Designing a minibinder against RNA pyrophosphohydrolase

The target is RNA pyrophosphohydrolase from Gammaproteobacteria, an enzyme that trims the 5′ triphosphate of RNA.

Target sequence: MIDKDGYRANVAIVLLNSRNRLFWGQRKNRTSWQFPQGGVNPNETPLQAMYRELYEEVGLRPHDVEVVASTRDWFIYDIPESLVRKNSPCCIGQKQKWFLLKLKTSENNIDLEANATPEFDNWRWVSYWYPINHVVYFKQEVYKKALTYFKDYIER

The site spans strands (including R8, R27, Y77 and Q94), loops (including R30, T31, I79, P80 and R85) and helices (including L83, N133, H134 and Y137 to Q140). The binder is a helical protein of 89 residues.

Starting binder sequence: DDYLEEIYEEEYGGDTEEFEKMLKYLEEMVKAQYEFLKERPENSDLTDEIYEKKFLDAIAEFFDDFGYELTDEQLKELLKFVLKRILEQ

Backbone model:
């Protein structure tokens, strides 16, 4: 959904296991890997969208996780002017709300096929800083910002 | 096929200046993705085919993030054209 200012609202999920390693998903039929993410639907809060995306992409339900933290402000990135469609109600950028979750149940509950149209077809646990250098280049800075922000919330 | 022509007419209304700006941005995206991948030691042995797939995936992910849906055939045609433009420089 595009807001009144032209931004597409999105949520992203950093999911930790008991050893503070991160869920890292390979996009279906792609060589690229990313965190779970998705758009906020009409009449959804960011939190509701986060739980929906968690189930759709990872197969986990609210009781399977603890919400450790979320970003208070939207992280913004703008679409380049050259890609803004001239005559459509298109987005001028994306705004993102990030959530830090901790898995409370067995990782055997992870189910990439919970949705009829899976987003991921493979996954693994990776070290905390690994994603910054392995996500597609144009997401590197927002990943760095989110993981740096969340580092202060990690126990120990 | 004529998938580039469809994008040119449908998304840009045949406006050459705006379409050229889009193509130049995609050229820079592919170049930046190449440099990003090349900097990583684990990518030292990637084949041209694997690089091409990673470029395709980057373009697809960029458009997906902004709600533009392109078919795999459209993405491949677009990438071929972008690579040709880069090589002509």
């Amino acid at each position: 959904m595009i807001d009144k200012d032209g931004y597409r609202a999105n949520v992203a999920i950093v999911l930790l296991n008991s050893r503070n390693r991160l869920f890292w998903g390979q996009r279906k039929n792609r060589t690229s890997w990313q965190f779970p993410q998705g758009g906020v639907n009409p009449n959804e809060t960011p939190l509701q969208a986060m739980y929906r995306e968690l189930y759709e992409e990872v197969g986990l339900r609210p009781h399977d996780v603890e919400v450790v933290a979320s970003t208070r402000d939207w992280f913004i990135y703008d679409i380049p002017e050259s890609l803004v469609r001239k005559n459509s109600p298109c987005c001028i950028g994306q705004k993102q709300k990030w959530f830090l979750l901790k898995l409370k149940t067995s990782e055997n509950n992870i189910d990439l096929e919970a949705n009829a149209t899976p987003e991921f077809d493979n996954w693994r646990w990776v070290s905390y800083w690994y994603p910054i250098n392995h996500v597609v280049y144009f997401k590197q800075e927002v990943y760095k910002k989110a993981l740096t922000y969340f580092k202060d919330y990690i126990e120990r | 096929d004529d998938y580039l022509e469809e994008i040119y007419e449908e998304e840009y209304g045949g406006d050459t200046e705006e379409f050229e700006k889009m193509l130049k941005y995609l050229e820079e995206m592919v170049k930046a993705q190449y440099e990003f991948l090349k900097e990583r030691p684990e990518n030292s042995d990637l084949t041209d085919e694997i690089y091409e797939k990673k470029f395709l995936d980057a373009i697809a992910e960029f458009f997906d993030d902004f709600g533009y849906e392109l078919t795999d055939e459209q993405l491949k045609e677009l990438l071929k054209f972008v690579l040709k433009r880069i090589l002509e420089q």

All structures and effects described here come from a structural model and remain unverified by experiment. Every mutation is in the binder, and each variant is compared with the parent, the best design up to that point.

Problem: What follows from F36->L + K54->E + F66->L, in helices 2 and 3?

Solution: Predicted affinity is about the same, and the parent stays. L36 keeps the phenylalanine's contacts with target Y137 and Q140 but loses N133. L66 holds only target I79, where F66 also reached Y77, C91 and G93. E54 hydrogen bonds to target T31, which the lysine only grazed. Gains and losses may cancel, but the mutations cannot be judged separately.

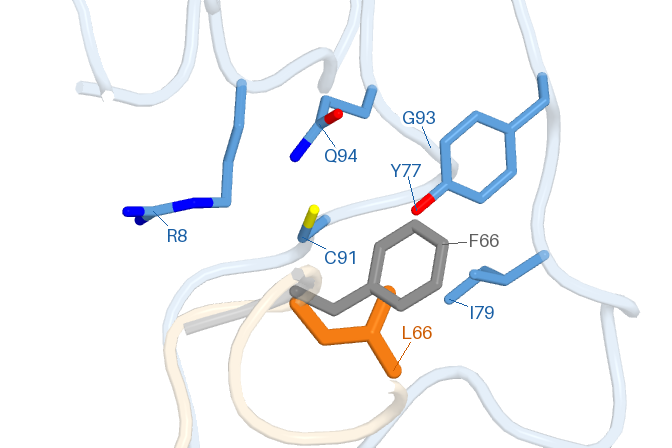
F66->L near target Y77, I79, C91 and G93, with the old side chain gray, the new one orange and target residues blue. Here and below, any dashes link polar atoms that lie close in one sampled model; some don't hold up in repeat predictions, and the text doesn't count them.

Problem: How does D57->R, in helix 3, fare?

Solution: It is predicted to impair binding and is dropped. D57 forms a salt bridge with target R30 and hydrogen bonds to the side chain and backbone of T31. The variant cannot be placed reliably, plausibly because it sets one positive charge against another.

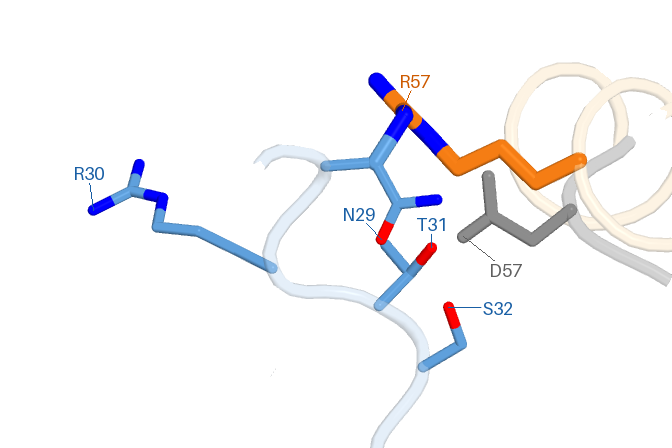
D57->R beside target N29, R30, T31 and S32.

Problem: What does E42->L do in the loop after helix 2?

Solution: The calculation disfavors it, so E42 remains. The glutamate hydrogen bonds to target H134, which a leucine side chain cannot do. Losing this bond is a likely cause, although the variant's position on the target is uncertain.

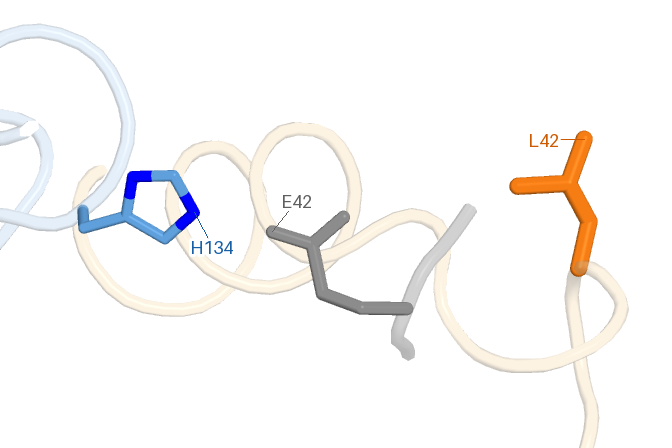
E42->L near target H134, with the variant laid onto the parent's pose.

Problem: Does M29->Y, in helix 2, change predicted affinity?

Solution: Hardly, and it is not adopted. M29 rests against target Y137, and the tyrosine reaches both Y137 and F138, while binder Q33 loses touch with Y137. This aromatic patch appears to accept either a flexible nonpolar chain or a ring.

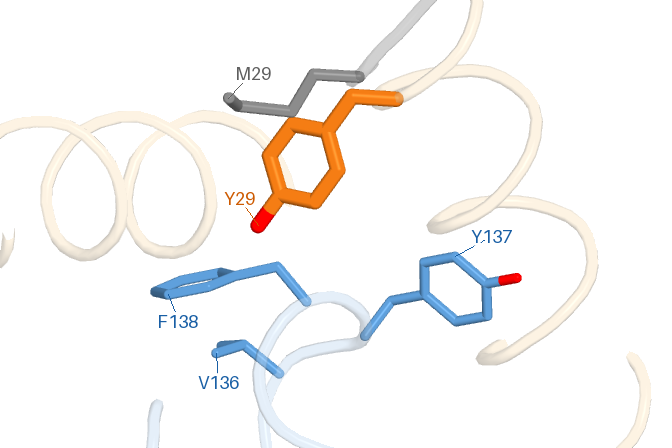
M29->Y with target V136, Y137 and F138.

Problem: What is the effect of M22->N + D65->Y + G67->W, in helix 2, helix 3 and the following loop?

Solution: The set is expected to reduce affinity and is discarded. In the parent, M22 lies against target L83, D65 pairs with target K139 and bonds through its backbone to Q94, and G67 skims target R8. The variant has no dependable bound structure. Lost nonpolar contact, lost charge and added bulk could each contribute.

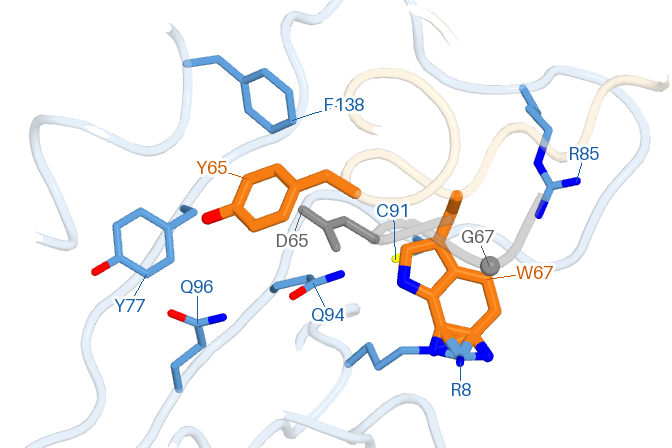
D65->Y + G67->W among target R8, Y77, R85, Q94 and F138.

Problem: What happens with D65->P alone?

Solution: Predicted affinity is lower, and D65 is retained. Proline cannot replace the salt bridge to target K139, and its ring may distort the helical backbone that bonds to target Q94. Both explanations are inferences, since the model finds no convincing placement.

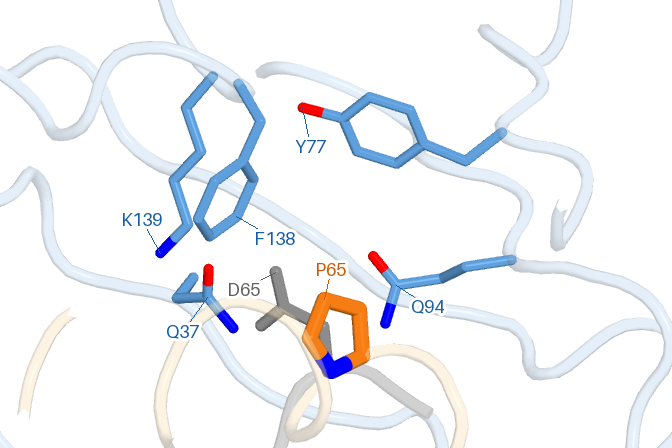
D65->P near target Q37, Y77, Q94 and K139.

Problem: How does the calculation treat F36->T, in helix 2?

Solution: It is predicted to be tolerated without benefit, so the parent stands. F36 lies across target N133, Y137 and Q140, whereas threonine only brushes N133 and Q140. Binder R40 also loses its hydrogen bonds to N133, while binder M29 gains target F138. Neither the large ring nor those bonds seem essential.

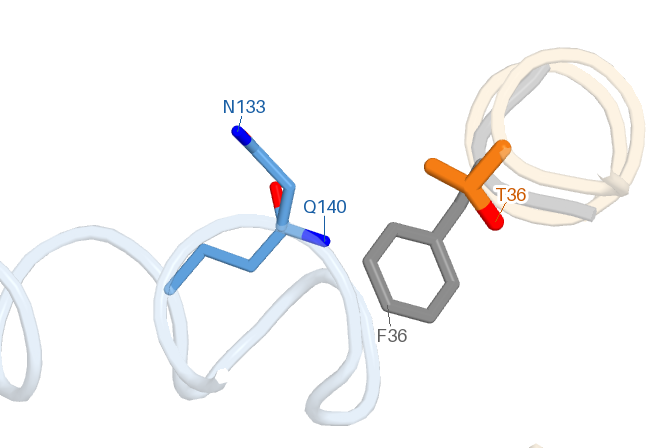
F36->T near target N133 and Q140, with the old binder laid onto the new pose.

Problem: What comes of E11->Q, in helix 1?

Solution: It is expected to enhance affinity, and the variant becomes the parent. The salt bridge from E11 to target R85 gives way to hydrogen bonds from the side chain and backbone of Q11. Binder Y12 now meets R85, E18 bonds to the backbone of target K86, and M29 reaches target F138, though some contacts with target P80 and L83 disappear. The neutral amide may let this end of the interface settle more favorably.

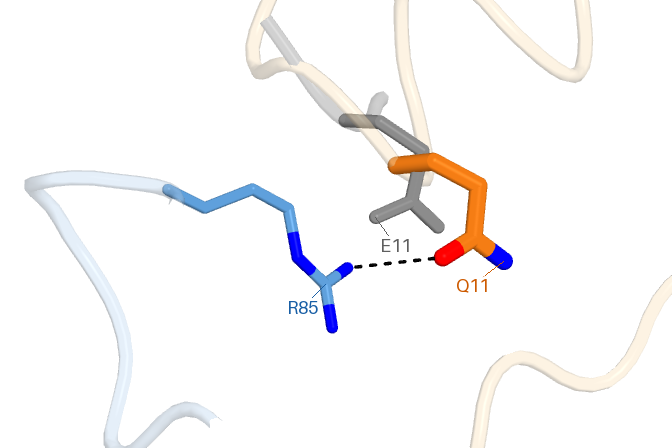
E11->Q beside target R85.

Problem: What does F66->A, at the end of helix 3, do to this parent?

Solution: The mutation is predicted to improve binding and is carried forward with Q11. F66 contacts target Y77, D78, I79, C91 and G93. Alanine instead touches target E81 and V84, and its backbone bonds to R85. Binder F62 regains target P80, while the recently gained contacts of the Q11 backbone, Y12 and E18 are lost. Removing the ring may let the target segment around V84 fit differently. Leucine brought no net gain here, but it came with other mutations.

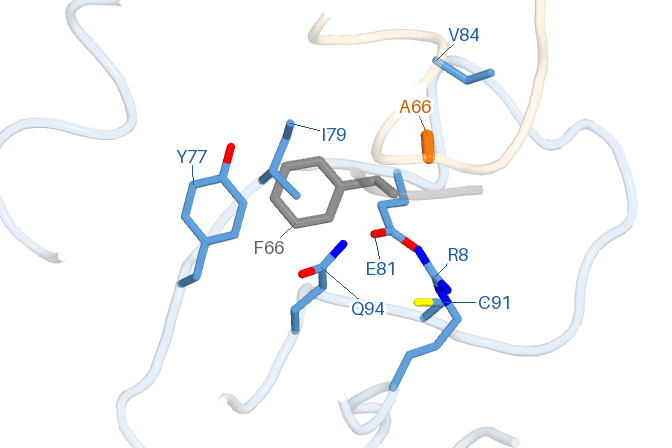
F66->A with target Y77, I79, E81, V84 and C91.

Problem: What is expected of F62->L, in helix 3?

Solution: Predicted affinity is essentially unchanged, and F62 stays. Leucine preserves the contacts with target P80 and F138, trading I79 and V84 for L83. Binder G67 and Y68 pick up target R85, while D65 loses its bond to target Q94. Nonpolar bulk seems sufficient here, aromatic or not.

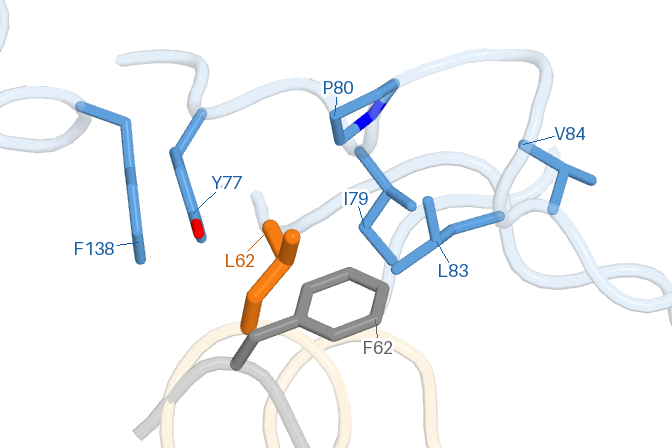
F62->L among target I79, P80, L83, V84 and F138.

Problem: How does Y12->S, in helix 1, compare with the parent?

Solution: It is disfavored by the calculation and set aside. In this parent, Y12 leans on target L83 and hydrogen bonds to its backbone. Serine makes no lasting contact, probably because it is too short, and binder D65 also loses a hydrogen bond to target Y77.

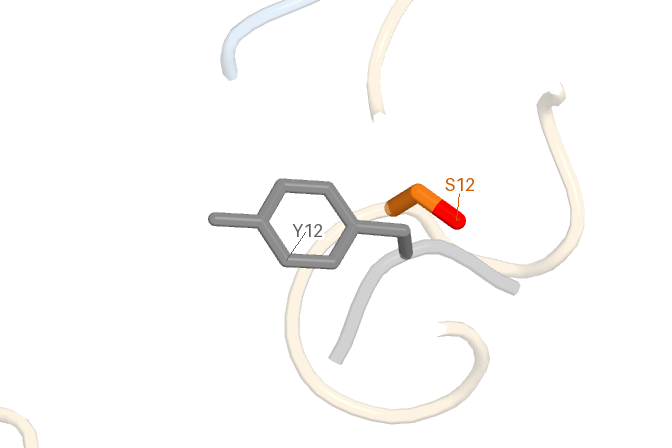
The site of Y12->S, with the old binder laid onto the new pose.

Problem: What results from F36->H, in helix 2?

Solution: Histidine is predicted to be damaging and is not kept. It retains target Y137 and Q140 and adds a hydrogen bond to Q140, but loses N133. The contacts do not explain the result, since threonine, also polar, touched less and was tolerated in an earlier parent.

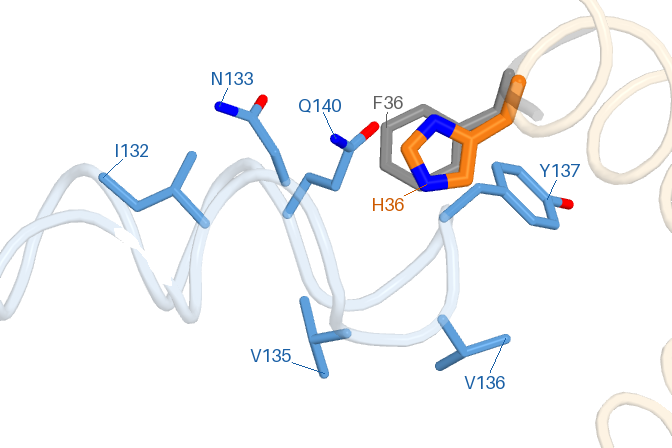
F36->H near target N133, V136, Y137 and Q140.

Problem: What about F36->H + D57->E + D64->P, in helices 2 and 3?

Solution: Predicted affinity is far lower, and the set is rejected. No trustworthy complex emerges. The longer E57 may fit target R30 and T31 less well than aspartate, while P64 removes a salt bridge to target R27 and may bend helix 3. Histidine alone cost less, suggesting that one or both of the other mutations add harm.

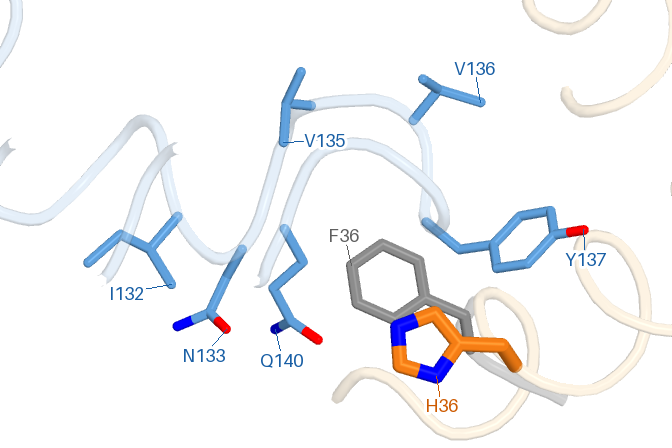
F36->H near target N133, Y137 and Q140, with the variant laid onto the parent's pose.

Problem: How does E61->W, in helix 3, affect the design?

Solution: It is expected to reduce affinity, so the parent is unchanged. E61 lies against target R27, V136 and F138 and forms a salt bridge with K139. Tryptophan touches all of these and adds Q34 and V135, but cannot pair charges. The binder's D64 salt bridge to R27 and D65 bond to target Q94 also vanish. The wider contact apparently fails to repay these polar losses.

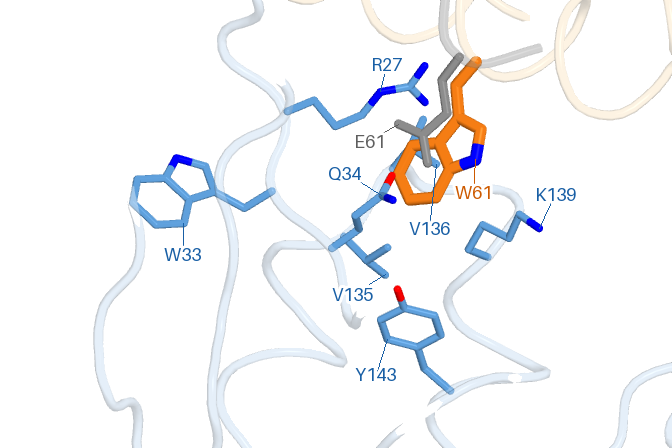
E61->W among target R27, Q34, V135, V136 and K139.

Problem: What does K21->F, in helix 2, bring?

Solution: The model predicts impaired binding, and K21 is kept. The lysine only glances off target L83, and phenylalanine finds no stable partner. So small a change in contact explains little, though an exposed nonpolar ring may be a liability.

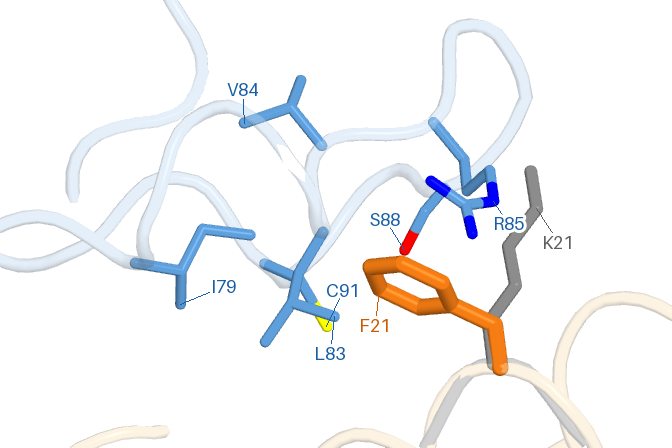
K21->F near target L83, V84 and R85, with the old binder laid onto the new pose.

Problem: Where does K53->N, in helix 3, leave the design?

Solution: Predicted affinity falls, and the mutation is dropped. The long lysine lies along target T31, which asparagine scarcely reaches. Binder D65 loses its bond to target Q94, although binder E18, K21 and D57 gain contacts with target K86, S82 and S32, respectively. Reach toward T31 may matter, but the mixed changes leave the cause uncertain.

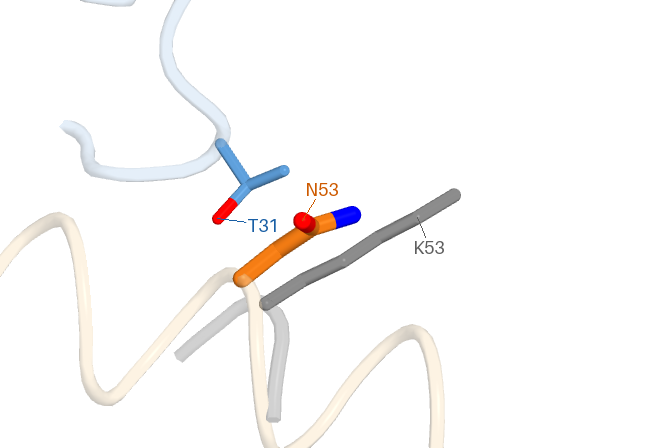
K53->N beside target T31.

Problem: What is the outcome of G67->I, in the loop after helix 3?

Solution: It is predicted to be severely damaging, and glycine stays. G67 lightly touches target R8 and R85, whereas isoleucine presses against R8 and C91. Farther away, binder M29 and Q33 lose target Y137 and D57 loses its salt bridge to target R30, despite new contacts around target N29 to T31. A bulky residue may strain this turn or shift the whole binder, which would also fit the earlier variant containing W67.

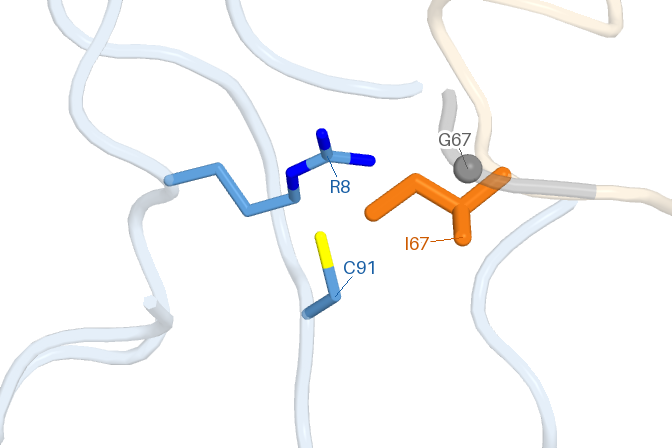
G67->I with target R8 and C91, with the old binder laid onto the new pose.

Problem: What follows from G13->A + L26->M + R40->Q, in helix 2 and the loops on either side?

Solution: The combination is predicted to be advantageous and becomes the parent. Positions 13 and 26 have no persistent target contact before or after. R40 hydrogen bonds to target N133, which Q40 only just reaches. These contacts do not account for the gain. An effect on the binder's own fold is possible, and no single mutation can be credited.

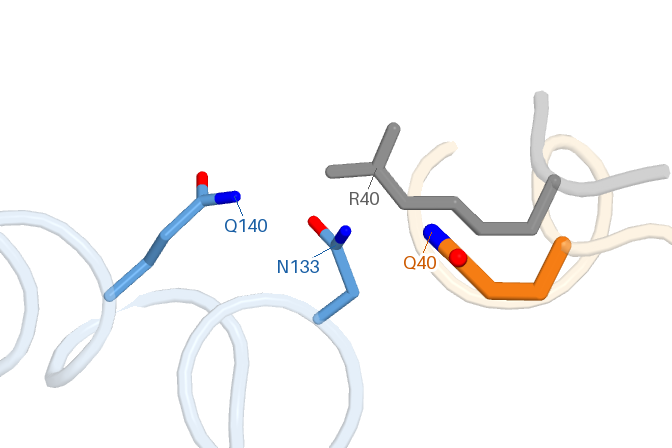
R40->Q near target N133 and Q140.

This last variant is the best overall, carrying E11->Q + G13->A + L26->M + R40->Q + F66->A. Its predicted affinity is far higher than that of the starting design, and its interface is modelled with confidence.

Final binder sequence: DDYLEEIYEEQYAGDTEEFEKMLKYMEEMVKAQYEFLKEQPENSDLTDEIYEKKFLDAIAEFFDDAGYELTDEQLKELLKFVLKRILEQ

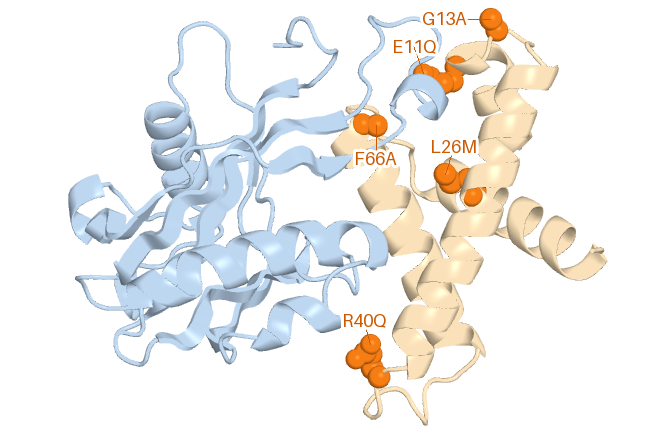
The final complex, with the target pale blue, the binder pale orange and side chains that differ from the start as orange spheres.

The predictions favor a binder that meets this target's basic residues with an acidic helix 3. Binder D57 pairs with target R30 and bonds to T31, E61 and D65 pair with target K139, and D64 pairs with target R27. Binder E42 supplies a hydrogen bond to target H134. Beside these, binder Y25, M29, F36 and F62 cover target I79, P80, L83, Y137 and F138. The model allows latitude there, accepting tyrosine at 29, threonine at 36 and leucine at 62, though not histidine at 36.

Elsewhere on the binder, the calculation prefers glutamine at 11 and alanine at 66, although neither is a prominent contact in the final model, along with tyrosine at 12, lysine at 21 and 53, and glycine at 67. It disfavors reversing or removing the charges at 42, 57, 61 and 65, placing proline in helix 3, and adding bulk at 67, even where a larger side chain touches more of the target.